An antibody Fv against a PIN family toxin, change by change

The starting design was an antibody Fv set against a PIN family toxin from a Prevotellaceae toxin-antitoxin system. It lay across a mostly helical face of the target, with the heavy chain making nearly all the contacts. All structures and binding effects described here came from computation, and none was measured.

Target sequence: MKLFLDTNVLIDFILERPQFYNAAAMIVSYAFEKKVSICVSSLSLVTANFICIERCSMPIDVFRRKIDFLRNFMEVCSVDSSDIYHSYDLEWKDFEDGVQYYSAIRSGADYLVTRNAKDFEKSDIEVVSTDEACALL

Starting design: VH: QVQLVQSGAEVKKPGSSVKVSCKASGYTFTDYKISWVRQAPGQGLEWIGGIIPFLDKPNYNAKFQGRVTITVDKSTTTAYMELSSLRSEDTAVYFCARLLYKKNKRGLDVWGQGTTVTVSS VL: DIQMTQSPSSLSASVGDRVTITCKASQSIGNDLAWYQQKPGKAPKFLIYAAGSRASGVPDRFSGSGSGTDFTLTISSLQPEDFATYFCQQSYYDPSTFGQGTKLEIK

In silico complex, binder last:
């Protein structure tokens, strides 16, 4: 089983956000033990770097250690120019959600994991919350 | 050398608690799960639970849920297992072991020497 | 919980014999099976991972096979130091579970 984590789920794990961390950490623990495969888009890593370090003032060495931990078992999926253009053509209010959707499809993930599954209606990939993803583990 | 060194043998009364330590050396402590396994006299092996030190997040065999607490101290590279409300059937040798799961390898590749816990009334 | 059933529970054999120990899972675990050797008074020693791959430093006489529910450990030419109890383990499902063990005695 392969889970694509959206940018917010990745950030929730890195920042250890109290409301969201436990479910994200459970998914990460199963991936660490090779019981599930996880991936994120390359864009999600760029966004996480900016949000965690610049917006939330996480020390850079703390951020790097978390990425070093994750890179041992987390796949980073490319964002292709086609993902960008398809996202513009969708005309969704949140452009980044479209880019992540197409990156998830390209990755061959079984599920797209997000806080807000409603933003991804009419998806060709099954979209689940982090809690719903934990139930599948 | 990768090594796990456990605390010494303990003799306990029913109803008390025991806390076993497991000092890791020779590897990056936070990169590997530590599992706890026990073996009653003349019996097989039973998984108690484990912890991924980087995540500081334990998981437990439901059989022990509510009586066991597994923790780590990253600064001393030491894991701990505390078992409360001890009974005579908790008499066993308690092992810590490192879980290897790099690439397609999965197994308890390094074991502590064991800690004998005797519960007698 | 996944039941891991080993057979036989004990076995007597001579030096040089070929020995086979089986392990059966109550449901499929793919190839996520490990084997351990334990001598009296000692911690278990890691022998086999992924059903058939030898751990570092394990002699070539030890081999494993199987997938799904049925697994075997084979010692192709038994040595005196192979007197021990052998355990299989699955970690595919939580909780991780062990077989009951097979005691191998040298005649």
């Amino acid at each position: 089983m392969k889970l694509f984590l959206d940018t917010n789920v990745l950030i929730d794990f890195i920042l250890e956000r109290p409301q969201f961390y436990n479910a994200a950490a459970m998914i990460v623990s199963y991936a660490f033990e090779k019981k599930v495969s996880i991936c994120v888009s390359s864009l999600s890593l760029v966004t996480a770097n900016f949000i965690c370090i610049e917006r939330c003032s996480m020390p850079i060495d703390v951020f790097r250690r978390k990425i070093d931990f994750l890179r041992n078992f987390m796949e980073v999926c490319s964002v292709d120019s086609s993902d960008i253009y398809h996202s513009y053509d969708l005309e969704w209010k949140d452009f980044e959600d479209g880019v992540q959707y197409y990156s998830a499809i390209r990755s061959g993930a079984d599920y797209l994991v997000t806080r807000n599954a409603k933003d991804f209606e009419k998806s060709d990939i099954e979209v689940v919350s982090t809690d719903e993803a934990c139930a599948l583990l | 050398q990768v090594q796990l060194v456990q605390s010494g043998a303990e003799v306990k009364k029913p109803g008390s608690s025991v806390k076993v330590s497991c000092k890791a050396s020779g590897y990056t402590f936070t990169d590997y799960k530590i599992s706890w396994v026990r073996q009653a006299p003349g019996q097989g092996l039973e998984w108690i639970g484990g912890i991924i030190p980087f995540l500081d997040k334990p998981n437990y065999n439901a059989k022990f849920q509510g009586r066991v607490t597994i923790t780590v101290d990253k600064s001393t590279t030491t894991a701990y297992m505390e078992l409360s409300s001890l009974r005579s059937e908790d008499t066993a040798v308690y092992f810590c072991a490192r879980l290897l799961y790099k690439k397609n390898k999965r197994g308890l590749d390094v074991w502590g020497q064991g800690t004998t816990v005797t519960v007698s009334s | 919980d996944i039941q891991m059933t080993q057979s036989p529970s004990s076995l007597s054999a001579s030096v040089g014999d070929r020995v086979t120990i089986t392990c059966k899972a109550s449901q499929s675990i793919g190839n996520d099976l490990a084997w351990y050797q334990q001598k009296p008074g000692k911690a278990p020693k890691f022998l086999i991972y992924a059903a058939g791959s030898r751990a570092s430093g394990v002699p070539d006489r030890f081999s494993g096979s199987g997938s799904g529910t049925d697994f075997t450990l084979t010692i192709s030419s038994l040595q005196p130091e192979d007197f021990a109890t052998y355990f299989c383990q699955q970690s595919y499902y939580d909780p991780s579970t062990f077989g009951q063990g097979t005691k191998l005695e040298i005649k």

Antibody residues carry H: or L: for the heavy or light chain and are numbered sequentially along each; unprefixed residues belong to the target.

CDR-H2 supplied a hydrophobic centre, with H:Ile52, H:Phe54 and H:Leu55 covering a patch that included target Phe13, Val28, Phe32 and Phe69. Around it, salt bridges joined H:Asp31 to Arg65, H:Lys33 to Glu33 and L:Asp94 to Lys35. Each trial was built on, and compared with, the best design so far, called the incumbent.

Trial 1 made the change L:D94G in CDR-L3, and the design ranked about the same. Glycine gave up the salt bridge to Lys35 and made no lasting contact of its own, while a few heavy-chain contacts came and went. Either the bridge was worth little or those shifts offset its loss. The starting design remained the incumbent.

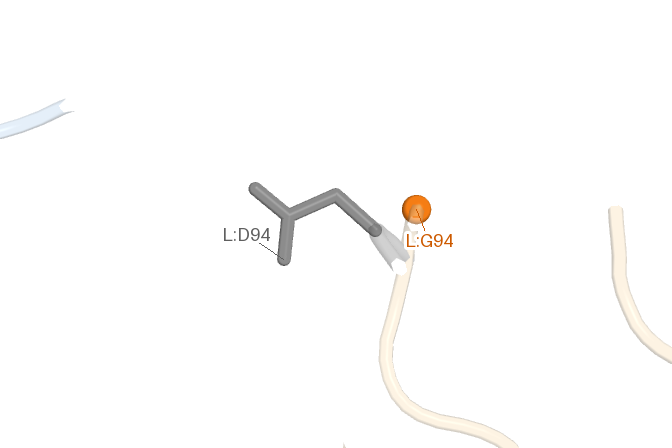
L:D94G, with the old binder laid onto the new pose and no target residue near enough to draw; close-ups show old side chains in gray, new ones in orange and target residues in blue. Dashes in these pictures mark polar contacts in a single prediction; a bond that most other predictions lack is treated as absent in the text.

Trial 2 combined H:T30S, H:K33E and H:R106E, and ranked far worse. In CDR-H1, H:Thr30 had hydrogen bonded to Arg65 and H:Lys33 had paired with Glu33, whose backbone also accepted a hydrogen bond from H:Arg106 in CDR-H3. The variant could not be placed reliably on the target. Repulsion between two new glutamates and Glu33 was a likely cause, although no single change could be blamed.

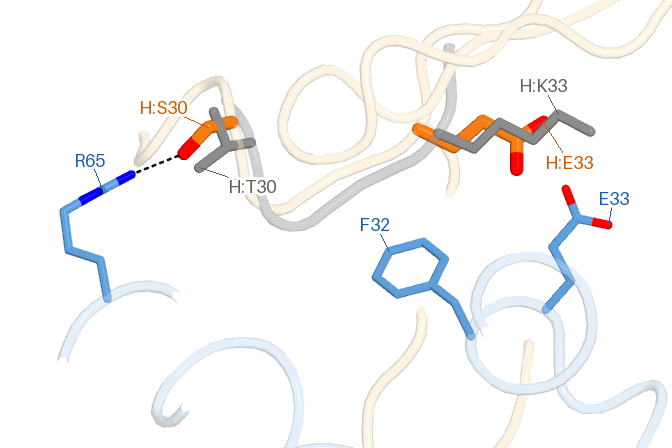
H:K33E and H:T30S, with target Phe32, Glu33 and Arg65.

With H:L55K, trial 3 also ranked far worse. This CDR-H2 leucine had nestled among Phe13, Val28, Ser29 and Phe69, and with lysine there was no convincing pose. Burying a charge in such oily surroundings means stripping away its water without offering a partner, which probably explained the fall.

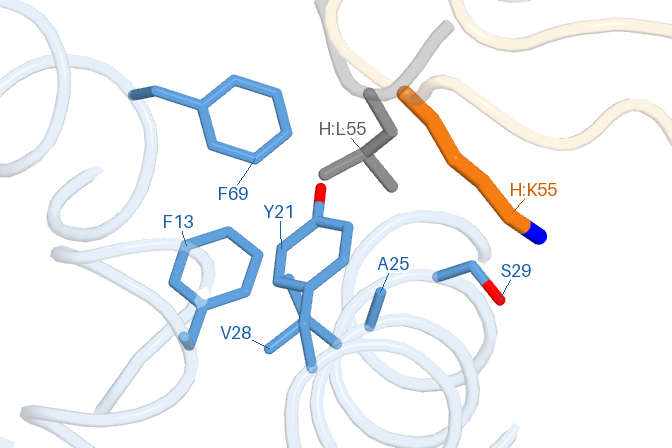
H:L55K laid onto the earlier design's pose, with target Phe13, Tyr21, Ala25, Val28, Ser29 and Phe69.

Trial 4 changed the neighbouring residue, H:F54M, and ranked far better. Phenylalanine had rested against Arg65, Lys66 and Phe69. Methionine kept the Phe69 contact, and its backbone hydrogen bonded to Tyr21. Elsewhere, H:Lys57 met Ser29 and the backbones of H:Tyr101 and H:Lys103 bonded to Asn72, though H:Lys33 and H:Arg106 each lost a contact with Glu33. A slender, flexible side chain may have let the loops settle more comfortably than a rigid ring allowed. This variant became the incumbent.

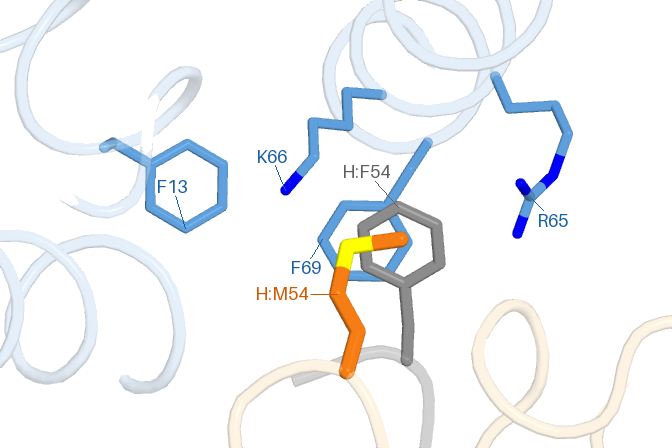
H:F54M, with target Phe13, Arg65, Lys66 and Phe69.

H:D31N, in CDR-H1, ranked better in trial 5 and was carried forward. Aspartate's salt bridge with Arg65 gave way to a hydrogen bond to that residue's backbone, along with packing against Phe69. Asparagine is nearly the same size, but its neutral amide can donate a hydrogen bond and may have been easier to bury beside a ring. H:Met54 now touched Lys66 and lost its bond to Tyr21, suggesting that this bond was dispensable. The gain also came despite H:Lys103 losing its bond to Asn72 and L:Asp94 drawing near the like-charged Glu33.

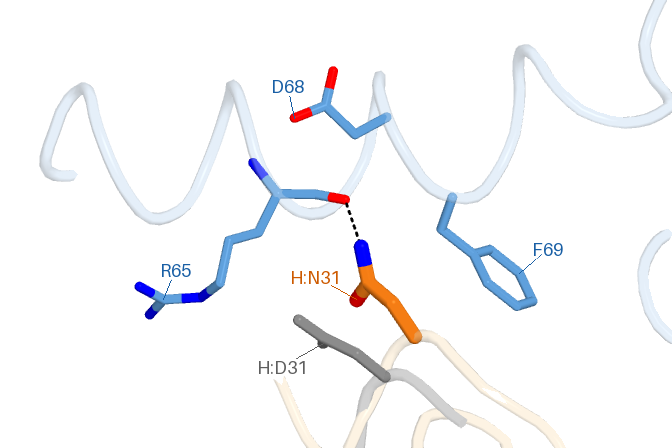
H:D31N, with target Arg65, Asp68 and Phe69.

Trial 6 brought together H:M54F, H:K103Q and H:K105Q, and the result ranked worse. The restored phenylalanine kept methionine's contacts with Lys66 and Phe69 and added Phe13. In CDR-H3, H:Gln103 formed a backbone-to-backbone hydrogen bond with Asn72, which the lysine had only grazed, while H:105 had no steady contact either way. These added contacts did not explain the decline. It agreed with the earlier preference for methionine at H:54, but removing two positive charges could also have mattered.

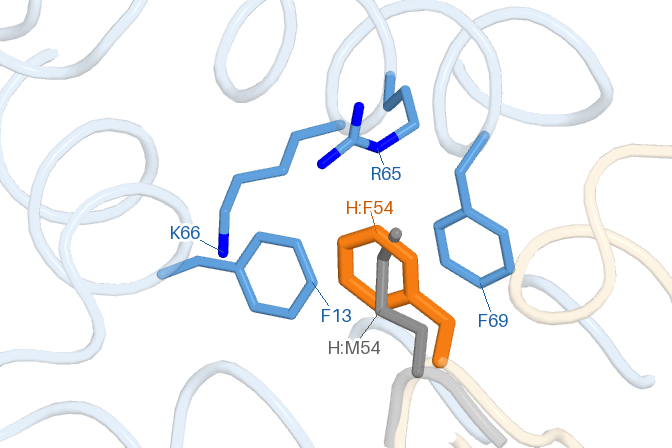
H:M54F, with target Phe13, Arg65, Lys66 and Phe69.

In trial 7, H:N31Y, H:M54I and H:Y101W together ranked far worse. H:Asn31 and H:Met54 had both leaned on Phe69, while H:Tyr101 had lain against Phe32, Lys34 and Phe73 and hydrogen bonded to the Phe32 backbone. With all three heavy-chain CDRs altered, no dependable pose emerged. Two larger side chains and a branched one may have spoiled the fit, but their effects could not be separated.

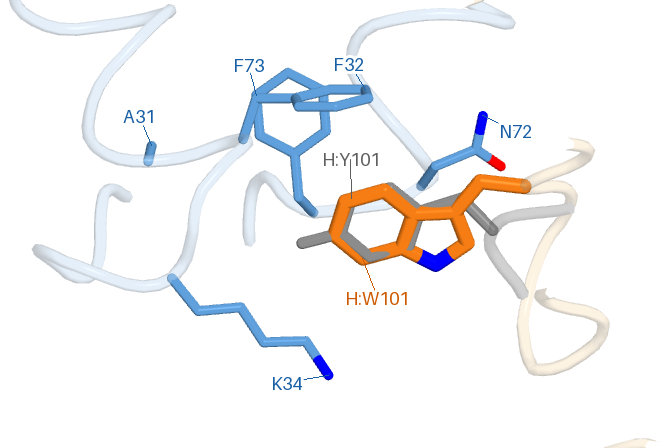
H:Y101W, with target Ala31, Phe32, Lys34, Asn72 and Phe73.

Trial 8 carried H:M54F, H:P58D and H:Y101F, and it too ranked far worse. H:Phe101 preserved tyrosine's packing but lacked the hydroxyl that had bonded to the Phe32 backbone. H:Phe54 again reached Phe13, and H:Thr28 lost its contact with Arg65. Neither residue at H:58 engaged the target, though replacing a proline could have loosened CDR-H2. The missing hydroxyl was therefore only one of several plausible costs.

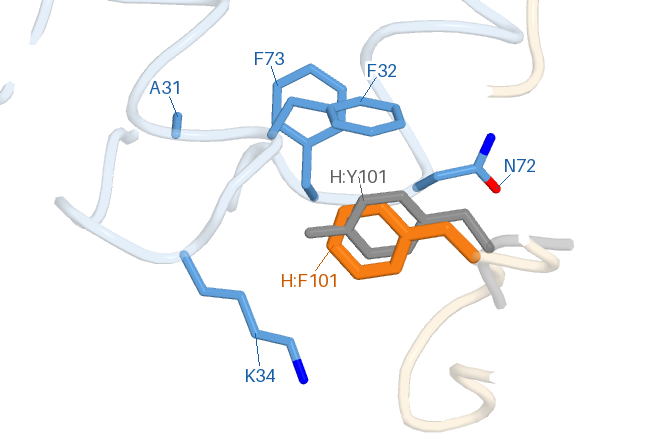
H:Y101F, with target Ala31, Phe32, Lys34, Asn72 and Phe73.

The CDR-H3 change H:N104L left the ranking essentially unchanged in trial 9. Asparagine had only brushed Lys34, whereas leucine packed against Lys34 and Phe73 and used its backbone to hydrogen bond with Lys34 and Asn72. The extra contacts brought no evident gain in predicted binding, and the incumbent kept its asparagine.

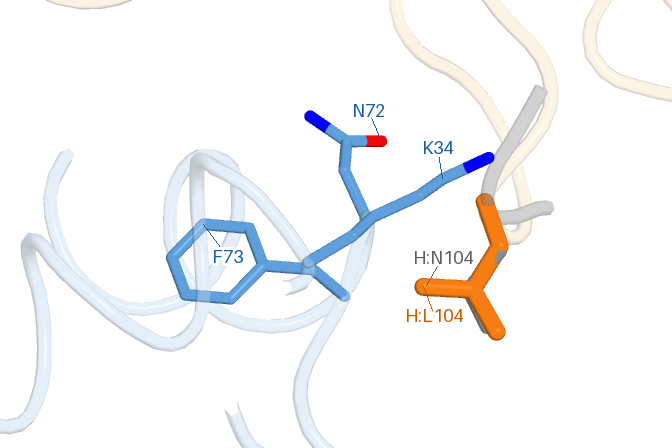
H:N104L, with target Lys34, Asn72 and Phe73.

Trial 10 introduced H:K57I, L:A55G and L:S96W, and ranked better. In CDR-H2, the lysine had by now been making only glancing contact with Ser29, while isoleucine sat against both Ala25 and Ser29. Such small residues leave room on a helix for a compact hydrophobic partner, which made this a plausible source of the gain, though it was not tested alone. L:Trp96 in CDR-L3 just reached Glu33, and L:55 in CDR-L2 had no steady contact before or after. All three changes passed into the new incumbent.

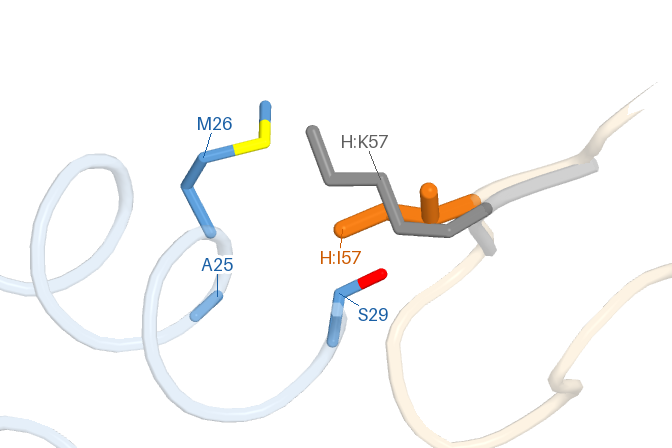
H:K57I, with target Ala25, Met26 and Ser29.

Under H:L99Y, in trial 11, the design ranked worse. Both leucine and tyrosine touched Phe32, so the visible difference lay further along CDR-H3. H:Tyr101 lost its hydrogen bond to the Phe32 backbone, and H:Asn104 lost the backbone bonds to Lys34 and Asn72 that it made in the incumbent. The larger ring seemed to have nudged the loop out of position.

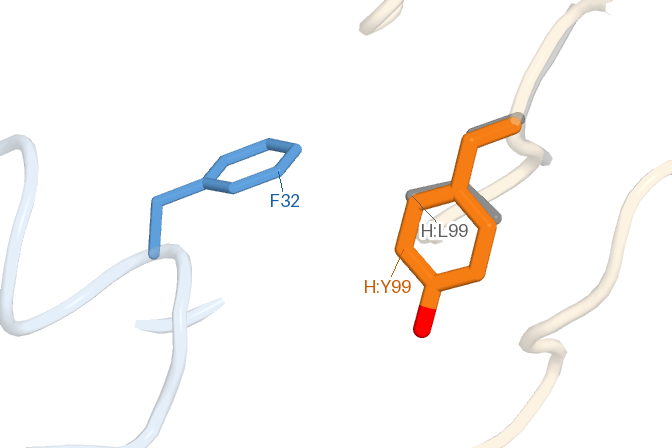
H:L99Y, with target Phe32.

Trial 12 joined H:I57Y, H:L99F and H:K102Q, and ranked far worse. H:Tyr57 kept Ser29 but lost Ala25, H:Phe99 still met Phe32, and H:Gln102 skimmed Asn72 as the lysine had. The same CDR-H3 hydrogen bonds disappeared as in trial 11, again suggesting that a ring at H:99 disturbed the loop. Poorer packing at H:57 may have deepened the drop.

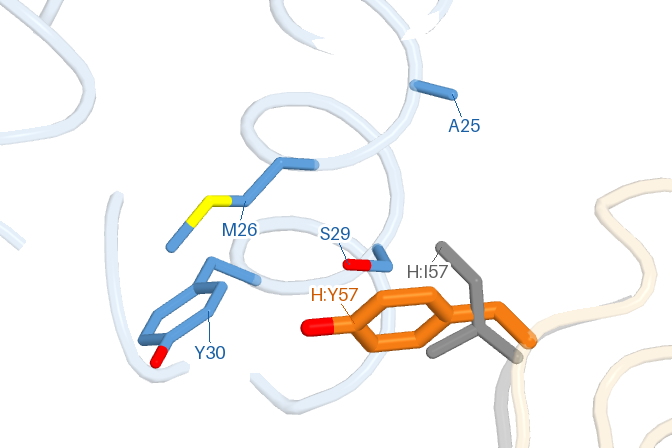
H:I57Y, with target Ala25, Met26, Ser29 and Tyr30.

H:L99I followed in trial 13 and ranked worse. Isoleucine failed to hold leucine's contact with Phe32. The backbone of H:Tyr101 also let go of Asn72, and H:Arg106 lost a hydrogen bond to the Phe32 backbone. Isoleucine matches leucine in size but branches closer to the main chain, so this position appeared sensitive to shape as well as bulk.

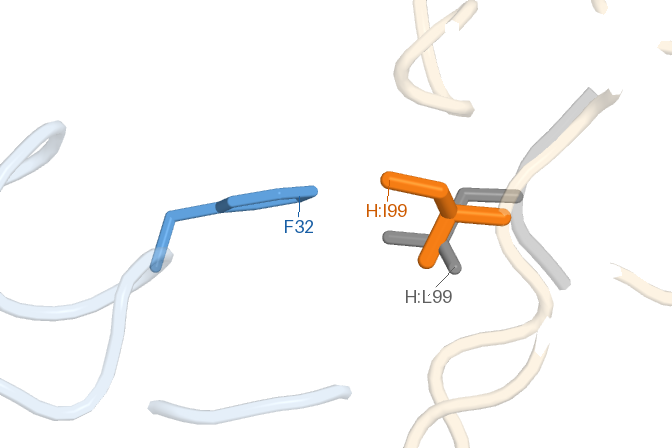
H:L99I, with target Phe32.

Trial 14 made the change H:N31F, which ranked far worse. The ring lay against Arg65 and Asp68, giving up asparagine's hydrogen bond to the Arg65 backbone and its contact with Phe69. H:Thr28 also came away from Arg65, although H:Ile52 regained Ser29. A bulky nonpolar group was probably a poor substitute for a small hydrogen bond donor among these charged residues.

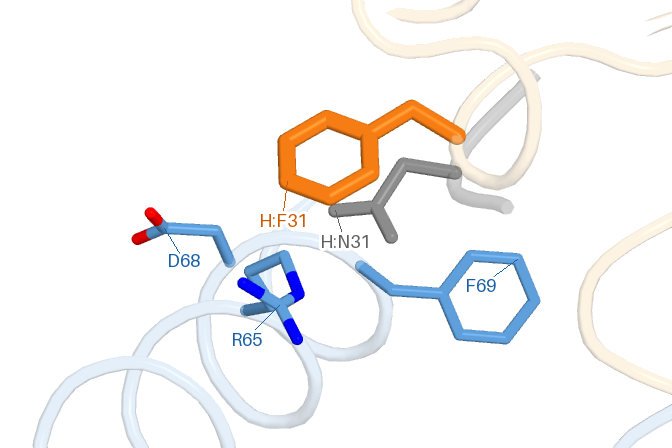
H:N31F, with target Arg65, Asp68 and Phe69.

In trial 15, H:L55Y ranked worse. Tyrosine touched Phe13, Val28, Ser29 and Phe69 just as leucine had, so the contacts alone gave no explanation. Taken with the lysine result, it suggested that this hollow preferred a moderately sized, wholly nonpolar side chain.

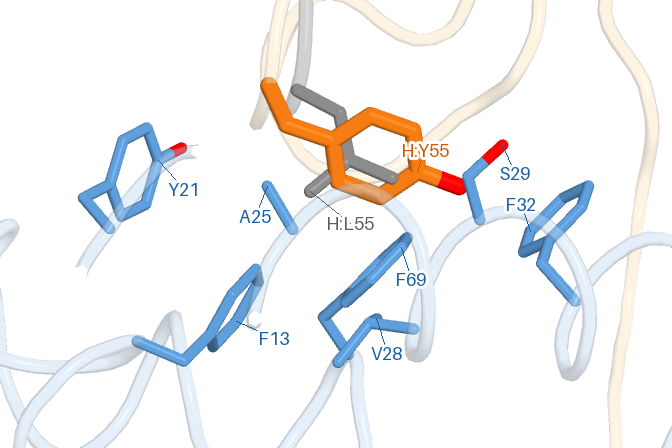
H:L55Y, with target Phe13, Tyr21, Ala25, Val28, Ser29, Phe32 and Phe69.

The best design overall was the incumbent from trial 10, carrying H:D31N, H:F54M, H:K57I, L:A55G and L:S96W. It ranked far better than the start, and its interface was predicted with confidence.

Final design: VH: QVQLVQSGAEVKKPGSSVKVSCKASGYTFTNYKISWVRQAPGQGLEWIGGIIPMLDIPNYNAKFQGRVTITVDKSTTTAYMELSSLRSEDTAVYFCARLLYKKNKRGLDVWGQGTTVTVSS VL: DIQMTQSPSSLSASVGDRVTITCKASQSIGNDLAWYQQKPGKAPKFLIYAAGSRGSGVPDRFSGSGSGTDFTLTISSLQPEDFATYFCQQSYYDPWTFGQGTKLEIK

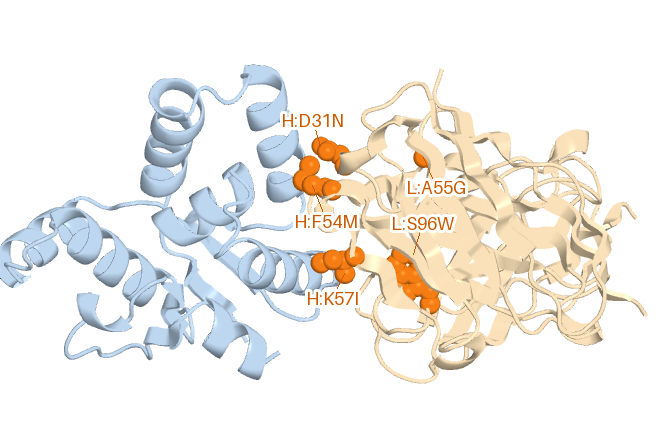
The whole final complex, with the target in pale blue, the binder in pale orange and side chains that differ from the start as orange spheres.

Against this target, the predictions favored a hydrophobic CDR-H2 without aromatic bulk: H:Ile52 against Phe32 and Phe69, flexible H:Met54 against Lys66 and Phe69, H:Leu55 beside Phe13 and Val28 and, less certainly, H:Ile57 over Ala25 and Ser29. At H:31 they favored a small neutral amide able to reach the Arg65 backbone. In CDR-H3 they preferred leucine at H:99 against Phe32, with H:Tyr101 offering both ring and hydroxyl and the loop's backbone bonding to Lys34 and Asn72.

Complementary charges completed the modelled interface, with H:Lys33 and H:Arg106 facing Glu33 and L:Asp32 facing Lys34, while the L:Asp94 bridge to Lys35 appeared optional. The predictions disfavored lysine or tyrosine at H:55, phenylalanine at H:31 or H:54, a ring or an early branch at H:99 and, on the evidence of a combined trial, acids opposite Glu33. Side chains that fitted while preserving nearby hydrogen bonds generally fared better than those that simply touched more of the target.